User: Here are the two sequences, numbered sequentially along each chain.
Target, the sulfur carrier protein ThiS from Flexivirga (possibly one domain of it): MTHTYRLNGDARTWQPGITLRQTLTTEGMEGTWFAVALNGAVVPASQWDATAVPPDSELEIIQPCQGG
Starting binder, a nanobody: QVQLQQSGGGLVQAGGSLRLSCAASGRIFSDLQVGWFRQAPGKEREFVGGILWGSGRTTYADSVRGRFTISRDDAKATVYLQMNSLKPEDTAVYYCATLDYYGVTTLSDLEVIWGQGTQVTVSS

Predicted starting complex, target first:
């Protein structure tokens, strides 16, 4: 069975063992000014390398105060 | 709550350099994210560059890449913006900002904490 996660509502292919950092890299999120939530909970940048992304997860990314 | 105190602005001739400081105090964690922004008269506030405190990763807007450098001093909980080869178009009020994660569960509760701003004026 193919597992997925959602990024801002859009389905993506999930792979076993992915971290939040790896997921952000795959999604091209390489900047320094954005915030991330996993399954409704904010994850600070210091925790991205250590945070697993389970299958069927909801990932949300925003850029606060992005120039109006 | 985290508080940001800025210093280091002023008037400089084109081609000159300035270093801006952004000192964090209060509840400070290794997950501090700091962004530098600027706003020129009549323009929208724009991102200049940022740093992820834990990793030290920095990124910059194209308009300043190669001229501006962000660094940190862990002992002083301070982020610096070194601005070199300044141009008149760099004239603006510069702000540092951070994301305050303390006690925050959801993105809707996440607050941006702004420094007070410092004027940088580059004369020709």
Where does the binder sit?

Model: In the model, it wraps around the target's W33. Binder residues F37, F47, A97, L99 and V112 all pack on that ring. Beside it, L107 in CDR3 fills a greasy patch formed by the target's A35, A37, V42, E60 and I62. Around the edge, D31 packs on P44 and S46, while the side chains of Q33 and R57 hydrogen-bond to the target's backbone at T32, F34 and E30. Structures and binding changes alike come from a structure prediction model's view of the interface; nothing here is measured. Each variant is compared with the baseline, the best design so far, and its edits are kept only if predicted binding improves.

User: Does I51H + A97L + V112F strengthen the binding of the binder to the target?

Model: No, predicted binding gets weaker, so the starting design remains the baseline. L97 and F112 both gain contact with P64, and F112 also reaches I62 and Q63. But the whole pose shifts: Q33 loses its hydrogen bonds to the backbone of T32 and F34, and D31 loses S46. Perhaps the larger side chains at 97 and 112 no longer fit the original arrangement. The three edits can't be separated.

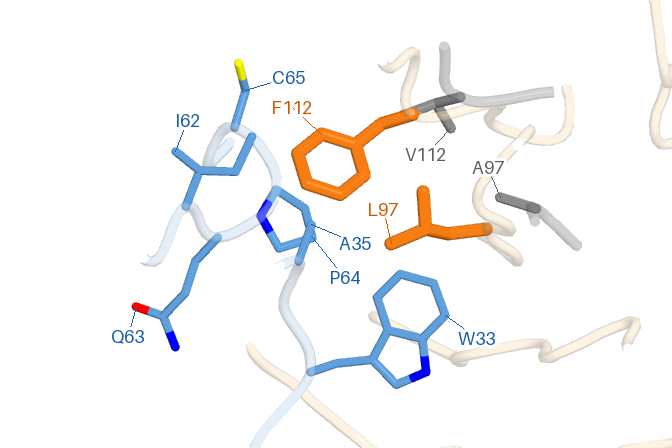
A97L and V112F near the target's W33, I62 and P64, with old side chains in gray, new ones in orange and target residues in blue. Throughout, dashed lines are the polar contacts of just the one model drawn; some don't hold up in repeat predictions, and the text doesn't count them.

User: Is G35Y, in CDR1, likely to make the binder stickier toward the target?

Model: No, likely far less sticky, by the prediction. G35 only grazes W33 in the baseline. With Y35, the model no longer settles on a binding pose, so there are no new contacts to read. A plausible reason is size: glycine has no side chain, and tyrosine puts a large ring close to the crowded W33 region.

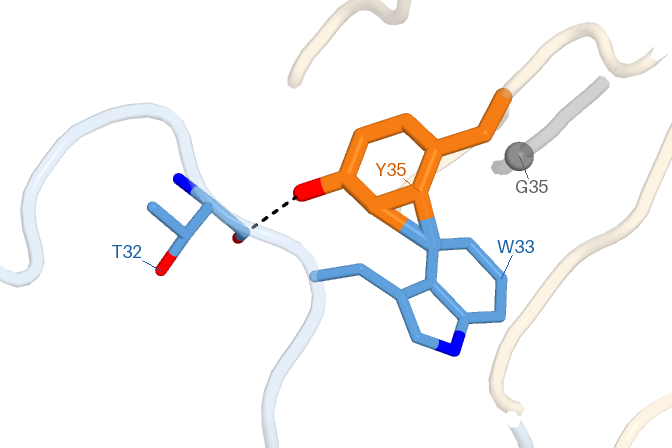
G35Y beside the target's T32 and W33.

User: Is F29S + L52R + Y101G a gain-of-affinity combination?

Model: Yes, predicted affinity improves, and all three edits carry forward into a new baseline. In CDR2, L52 packed on T32 and A45; R52 instead hydrogen-bonds through its side chain to the backbone of G31 and packs on W48. In CDR3, Y101 packed on V42 and P44, whereas G101 only grazes them. Residue 29 has no steady target contact before or after. The long, polar arginine probably suits this edge, but this variant alone can't say which edit deserves the credit.

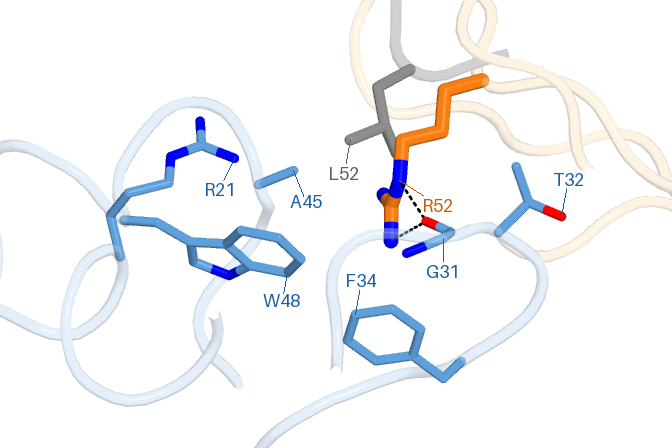
L52R beside the target's G31, A45 and W48.

User: On that new baseline, what does G35N + L99M + Y102K do to binding?

Model: It is predicted to weaken binding severely, and the baseline stands. L99 had packed on W33, F34 and P64, while G35 and Y102 made only slight contact with W33 and P44. The variant has no reliable modelled pose, so the loss can't be traced to one edit. Asparagine at 35 does again add a side chain where glycine had none, which may contribute.

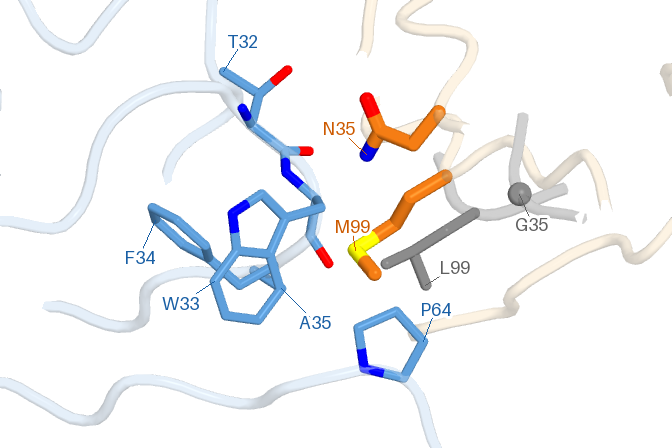
G35N and L99M around the target's W33, F34 and P64.

User: Say whether R52I raises binding.

Model: It doesn't; the model expects it to lower binding. R52's hydrogen bond to the backbone of G31 and its packing on W48 both disappear, and I52 packs on T32 instead. Isoleucine's side chain can't hydrogen-bond, which likely explains part of the loss.

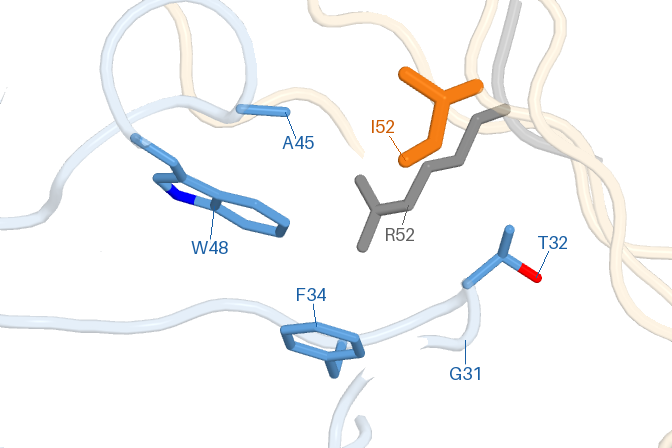
R52I beside the target's G31, T32 and W48.

User: Does T58I, also in CDR2, strengthen the binding?

Model: No, predicted binding stays about the same, and the edit is not kept. Both T58 and I58 make only slight contact with T32. So swapping a small polar side chain for a greasy one probably matters little here.

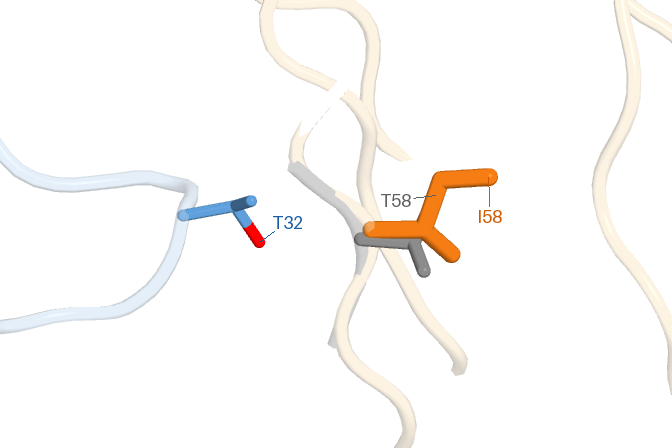
T58I beside the target's T32.

User: Is G35H + G50A + T98I likely to make the binder stickier?

Model: No, likely far less sticky, as modelled. In the baseline, G35 and T98 sit lightly against W33, and G50 against T32. The variant again leaves no dependable pose. All three edits add bulk close to the target, so crowding is a reasonable suspicion, though the edits can't be told apart.

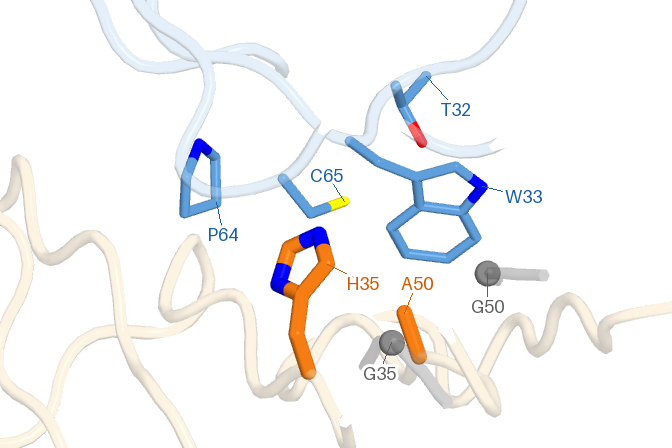
G35H and G50A near the target's T32 and W33.

User: Is L99Y, in CDR3, a gain-of-affinity substitution?

Model: No, it is predicted to reduce affinity greatly. Yet Y99 keeps L99's packing on W33, F34 and P64, adds A35, and hydrogen-bonds through its side chain to the backbone of F34 and A35. Elsewhere, D31 and Q33 lose hydrogen bonds to the backbone of A45 and W33, while G50 gains a backbone hydrogen bond to T32. These exchanges don't account for so large a drop.

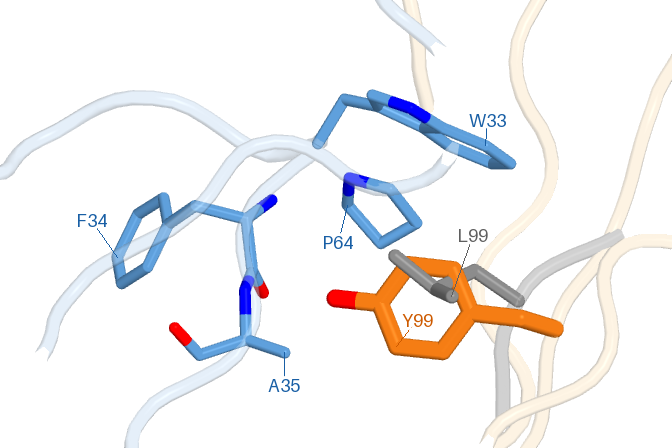
L99Y against the target's W33, F34, A35 and P64.

User: Back at position 52, what does R52L do to binding?

Model: It weakens binding, according to the prediction. L52 packs on A45 but gives up the hydrogen bond to G31's backbone and the contact with W48. Like isoleucine, leucine can fill space but can't replace arginine's polar contact, the likely reason for the loss.

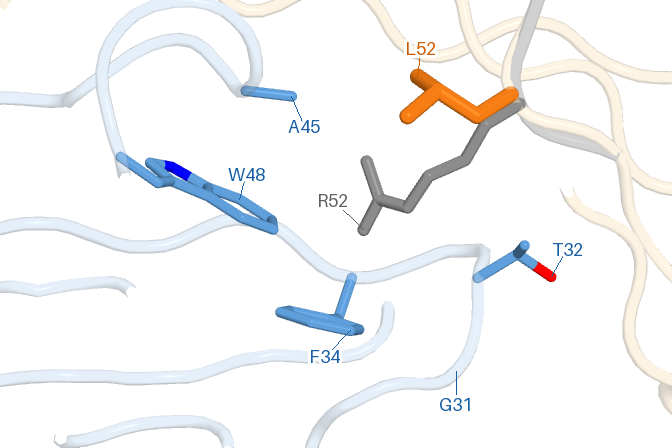
R52L beside the target's G31, A45 and W48.

User: Serine is polar, so say whether R52S raises binding.

Model: It doesn't; predicted binding goes down. S52 merely grazes T32, with neither the G31 hydrogen bond nor the W48 packing, and Q33 also loses its packing on W33. Serine is probably too short to do arginine's job, so polarity without reach doesn't seem enough.

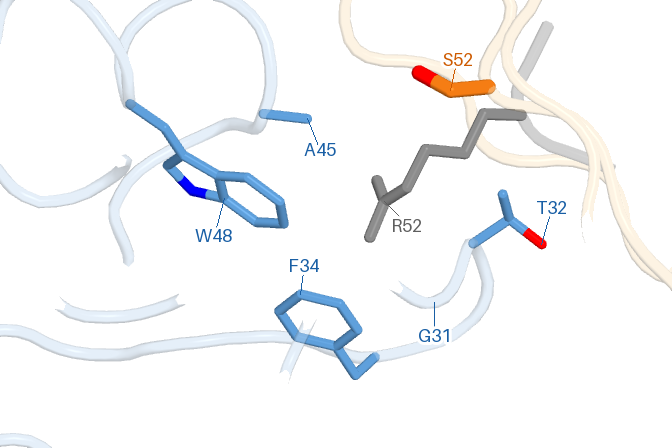
R52S beside the target's G31, T32 and W48.

User: Does V34I, in CDR1, strengthen binding?

Model: No, binding is predicted to hold about level, and V34 stays. Valine and isoleucine both touch W33 only lightly. They are also similar in size and character, which probably explains the flat result.

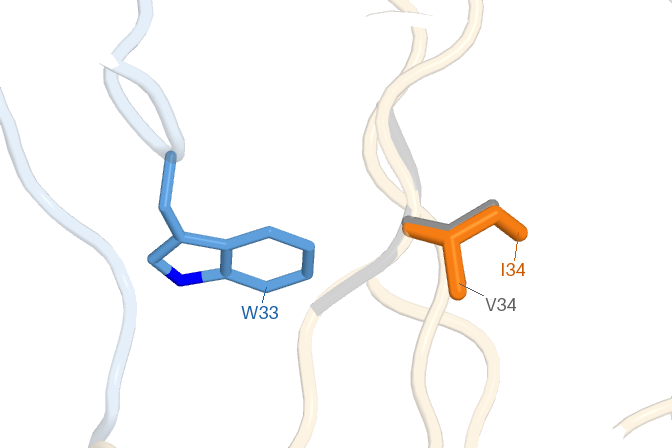
V34I beside the target's W33.

User: G35Y was first tried on the starting design. On the current baseline, is it likely to make the binder stickier?

Model: No, again likely far less sticky in the model's view. The slight G35 contact with W33 gives way to a variant without a trustworthy pose. The edits gained since the start don't make tyrosine tolerable, which fits the idea that this spot has little room for a side chain.

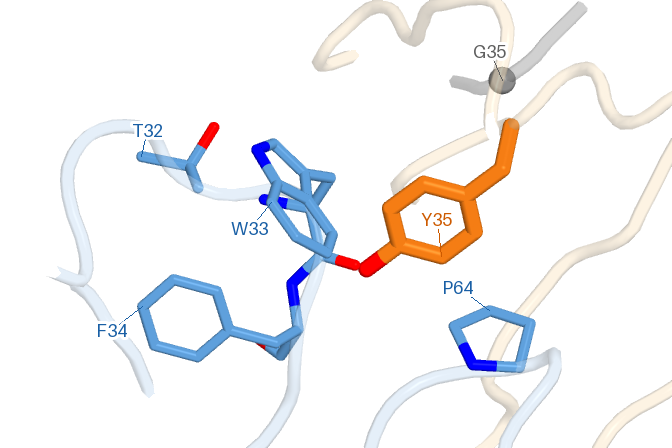
G35Y near the target's T32, W33 and P64.

User: Is D31G + T98D + T106V a gain-of-affinity combination?

Model: No, predicted affinity falls sharply. D31 is busy in the baseline: it packs on P44 and S46, and its side chain hydrogen-bonds to S46 and to the backbone of A45 and S46. T98 and T106 make only light contacts. No confident pose survives, but glycine has no side chain with which to keep D31's hydrogen bonds, a likely part of the loss. T98D and T106V may also contribute.

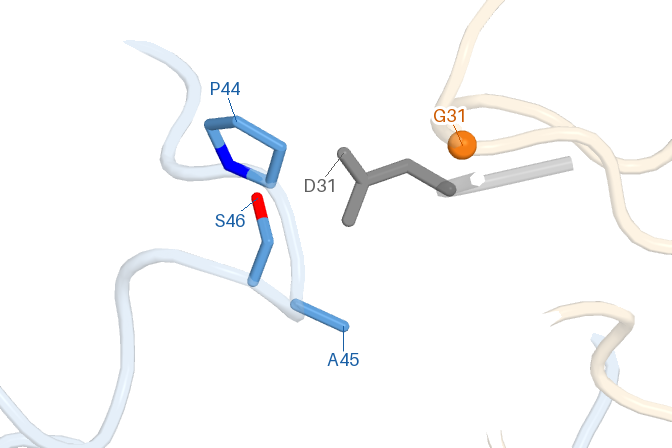
D31G near the target's P44, A45 and S46, with the variant laid onto the earlier design's pose.

User: What does Y102S, in CDR3, do to binding?

Model: It is predicted to strengthen binding, so S102 joins the baseline alongside S29, R52 and G101. The contacts don't show why: Y102 and S102 both touch P44 only slightly, and no other contact change stands out. The bulky ring at least seems unnecessary here.

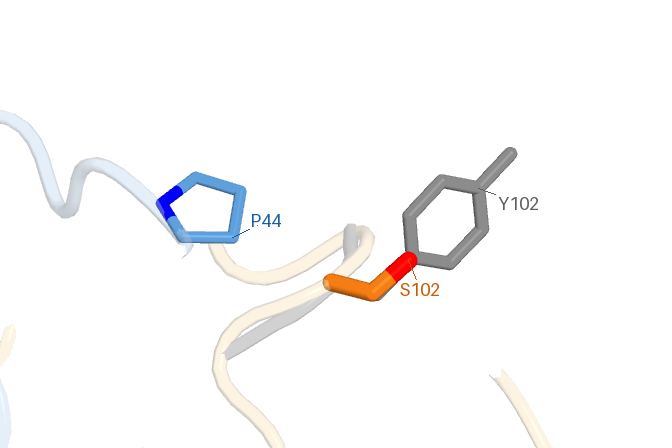
Y102S beside the target's P44.

User: Next door, say whether G101V raises binding.

Model: It doesn't; the prediction is for weaker binding. V101 packs on V42 and P44, which G101 only grazed, and L110 gains I62. In exchange, D31 loses its packing on S46. Added bulk at 101 may disturb neighboring contacts, so more local packing isn't automatically better.

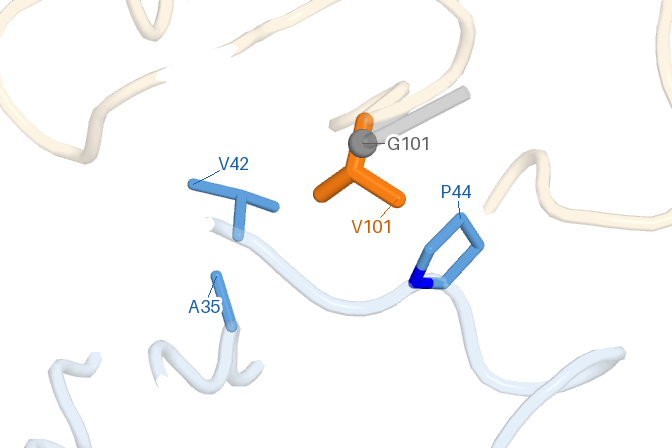
G101V beside the target's V42 and P44.

User: Does T98V + G101L + L107M strengthen binding?

Model: No, binding is expected to weaken, despite a fuller-looking interface. L101 packs on A35, V42 and P44, and M107 keeps L107's contacts with A37, V42, E60 and I62 while adding A35 and V36. V98 still only brushes W33, and L99 loses F34. Leucine at 101 is again bulkier than glycine, perhaps at a cost to the fit, but the edits aren't isolated.

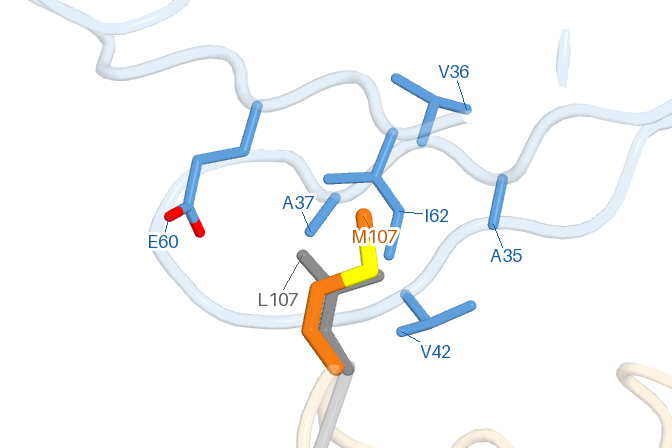
L107M against the target's A37, V42, E60 and I62.

User: Is D31E + T98W + V112M likely to make the binder stickier?

Model: No, likely much less sticky, by the prediction. E31 keeps P44 and a hydrogen bond to S46, but its backbone-directed bond moves from S46 to A45 and its packing on S46 goes. W98 still only grazes W33, and M112 retains W33 and P64. F47 loses Q66 and L99 loses F34. These modest changes don't explain the size of the drop.

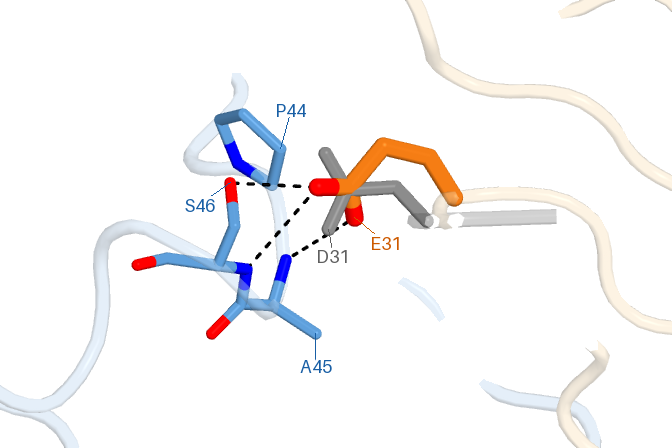
D31E beside the target's P44, A45 and S46.

User: Is R57Y + A97S + L99Y a gain-of-affinity combination?

Model: No, it is predicted to cut affinity heavily. In the baseline, R57 packs on E30 and hydrogen-bonds to its backbone, A97 packs on W33, and L99 covers W33, F34 and P64. The model finds no convincing pose for the variant. L99Y alone was already predicted to be very harmful, so it may well contribute; the other two edits remain unresolved.

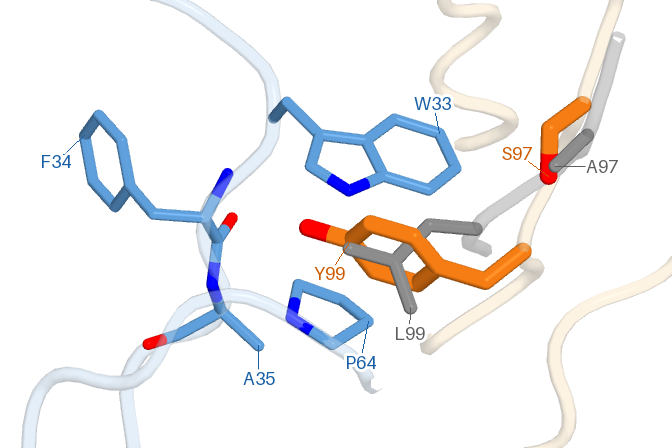
A97S and L99Y near the target's W33, F34 and P64.

User: What does G35E + I51F + L107Y do to binding?

Model: It weakens binding drastically in the prediction, again without a clear pose. G35 and I51 touch W33 and T32 only lightly, but L107 packs on A37, V42, E60 and I62. Glutamate at 35 brings both size and charge close to W33, a plausible problem, though the larger, more polar tyrosine at 107 could matter too.

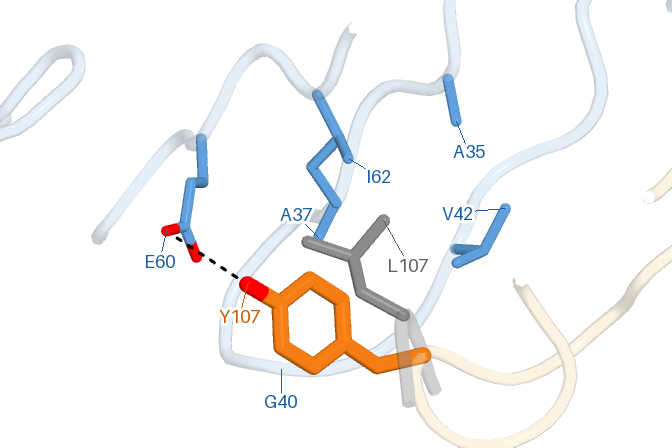
L107Y beside the target's A37, V42, E60 and I62.

User: Which design is the overall best, then?

Model: The baseline that includes Y102S: the starting nanobody with F29S + L52R + Y101G + Y102S. It is predicted to bind far better than the start, with a confident modelled interface.
Final binder: QVQLQQSGGGLVQAGGSLRLSCAASGRISSDLQVGWFRQAPGKEREFVGGIRWGSGRTTYADSVRGRFTISRDDAKATVYLQMNSLKPEDTAVYYCATLDGSGVTTLSDLEVIWGQGTQVTVSS

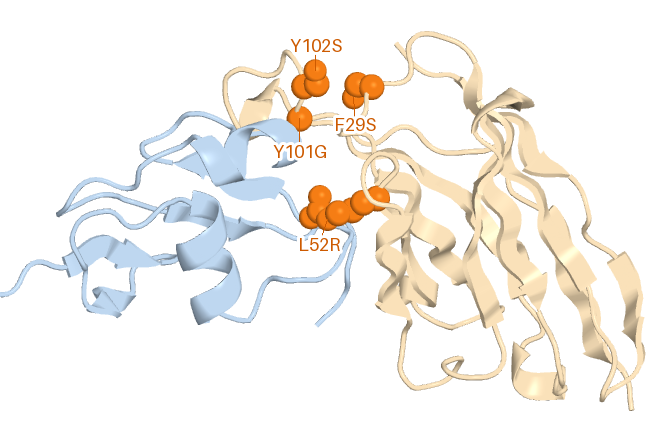
The whole modelled complex, with the target in pale blue, the binder in pale orange, and S29, R52, G101 and S102 as orange spheres.

User: So what does this target want from a binder?

Model: The predictions favor a snug, greasy cover over W33, with polar contacts around it. L99 appears central: tyrosine alone is predicted to be very harmful there, and methionine appears only in a failed combination. F37, F47, A97 and V112 also pack on W33, but 37 and 47 were never varied, and edits at 97 and 112 came only in groups. L107 suits the patch around A37, V42 and I62, though its replacements weren't isolated either.

At 52, the case is clearer. Arginine, long and polar, reaches G31's backbone and W48, and isoleucine, leucine and serine are each predicted to be worse. D31 offers hydrogen bonds near A45 and S46, so keeping an acidic side chain of that length looks sensible, with the doubt that its variants were all combinations.

What to avoid is mostly bulk in tight places. Keep glycine at 35: tyrosine fails on two baselines, and asparagine, histidine and glutamate appear only in failed groups. Glycine is also favored at 101, where valine alone is predicted to weaken binding despite extra packing. Serine beats tyrosine at 102, for reasons the contacts leave open. Positions 34 and 58 seem tolerant of the one change tried at each. Above all, a longer contact list is no guarantee of stronger predicted binding.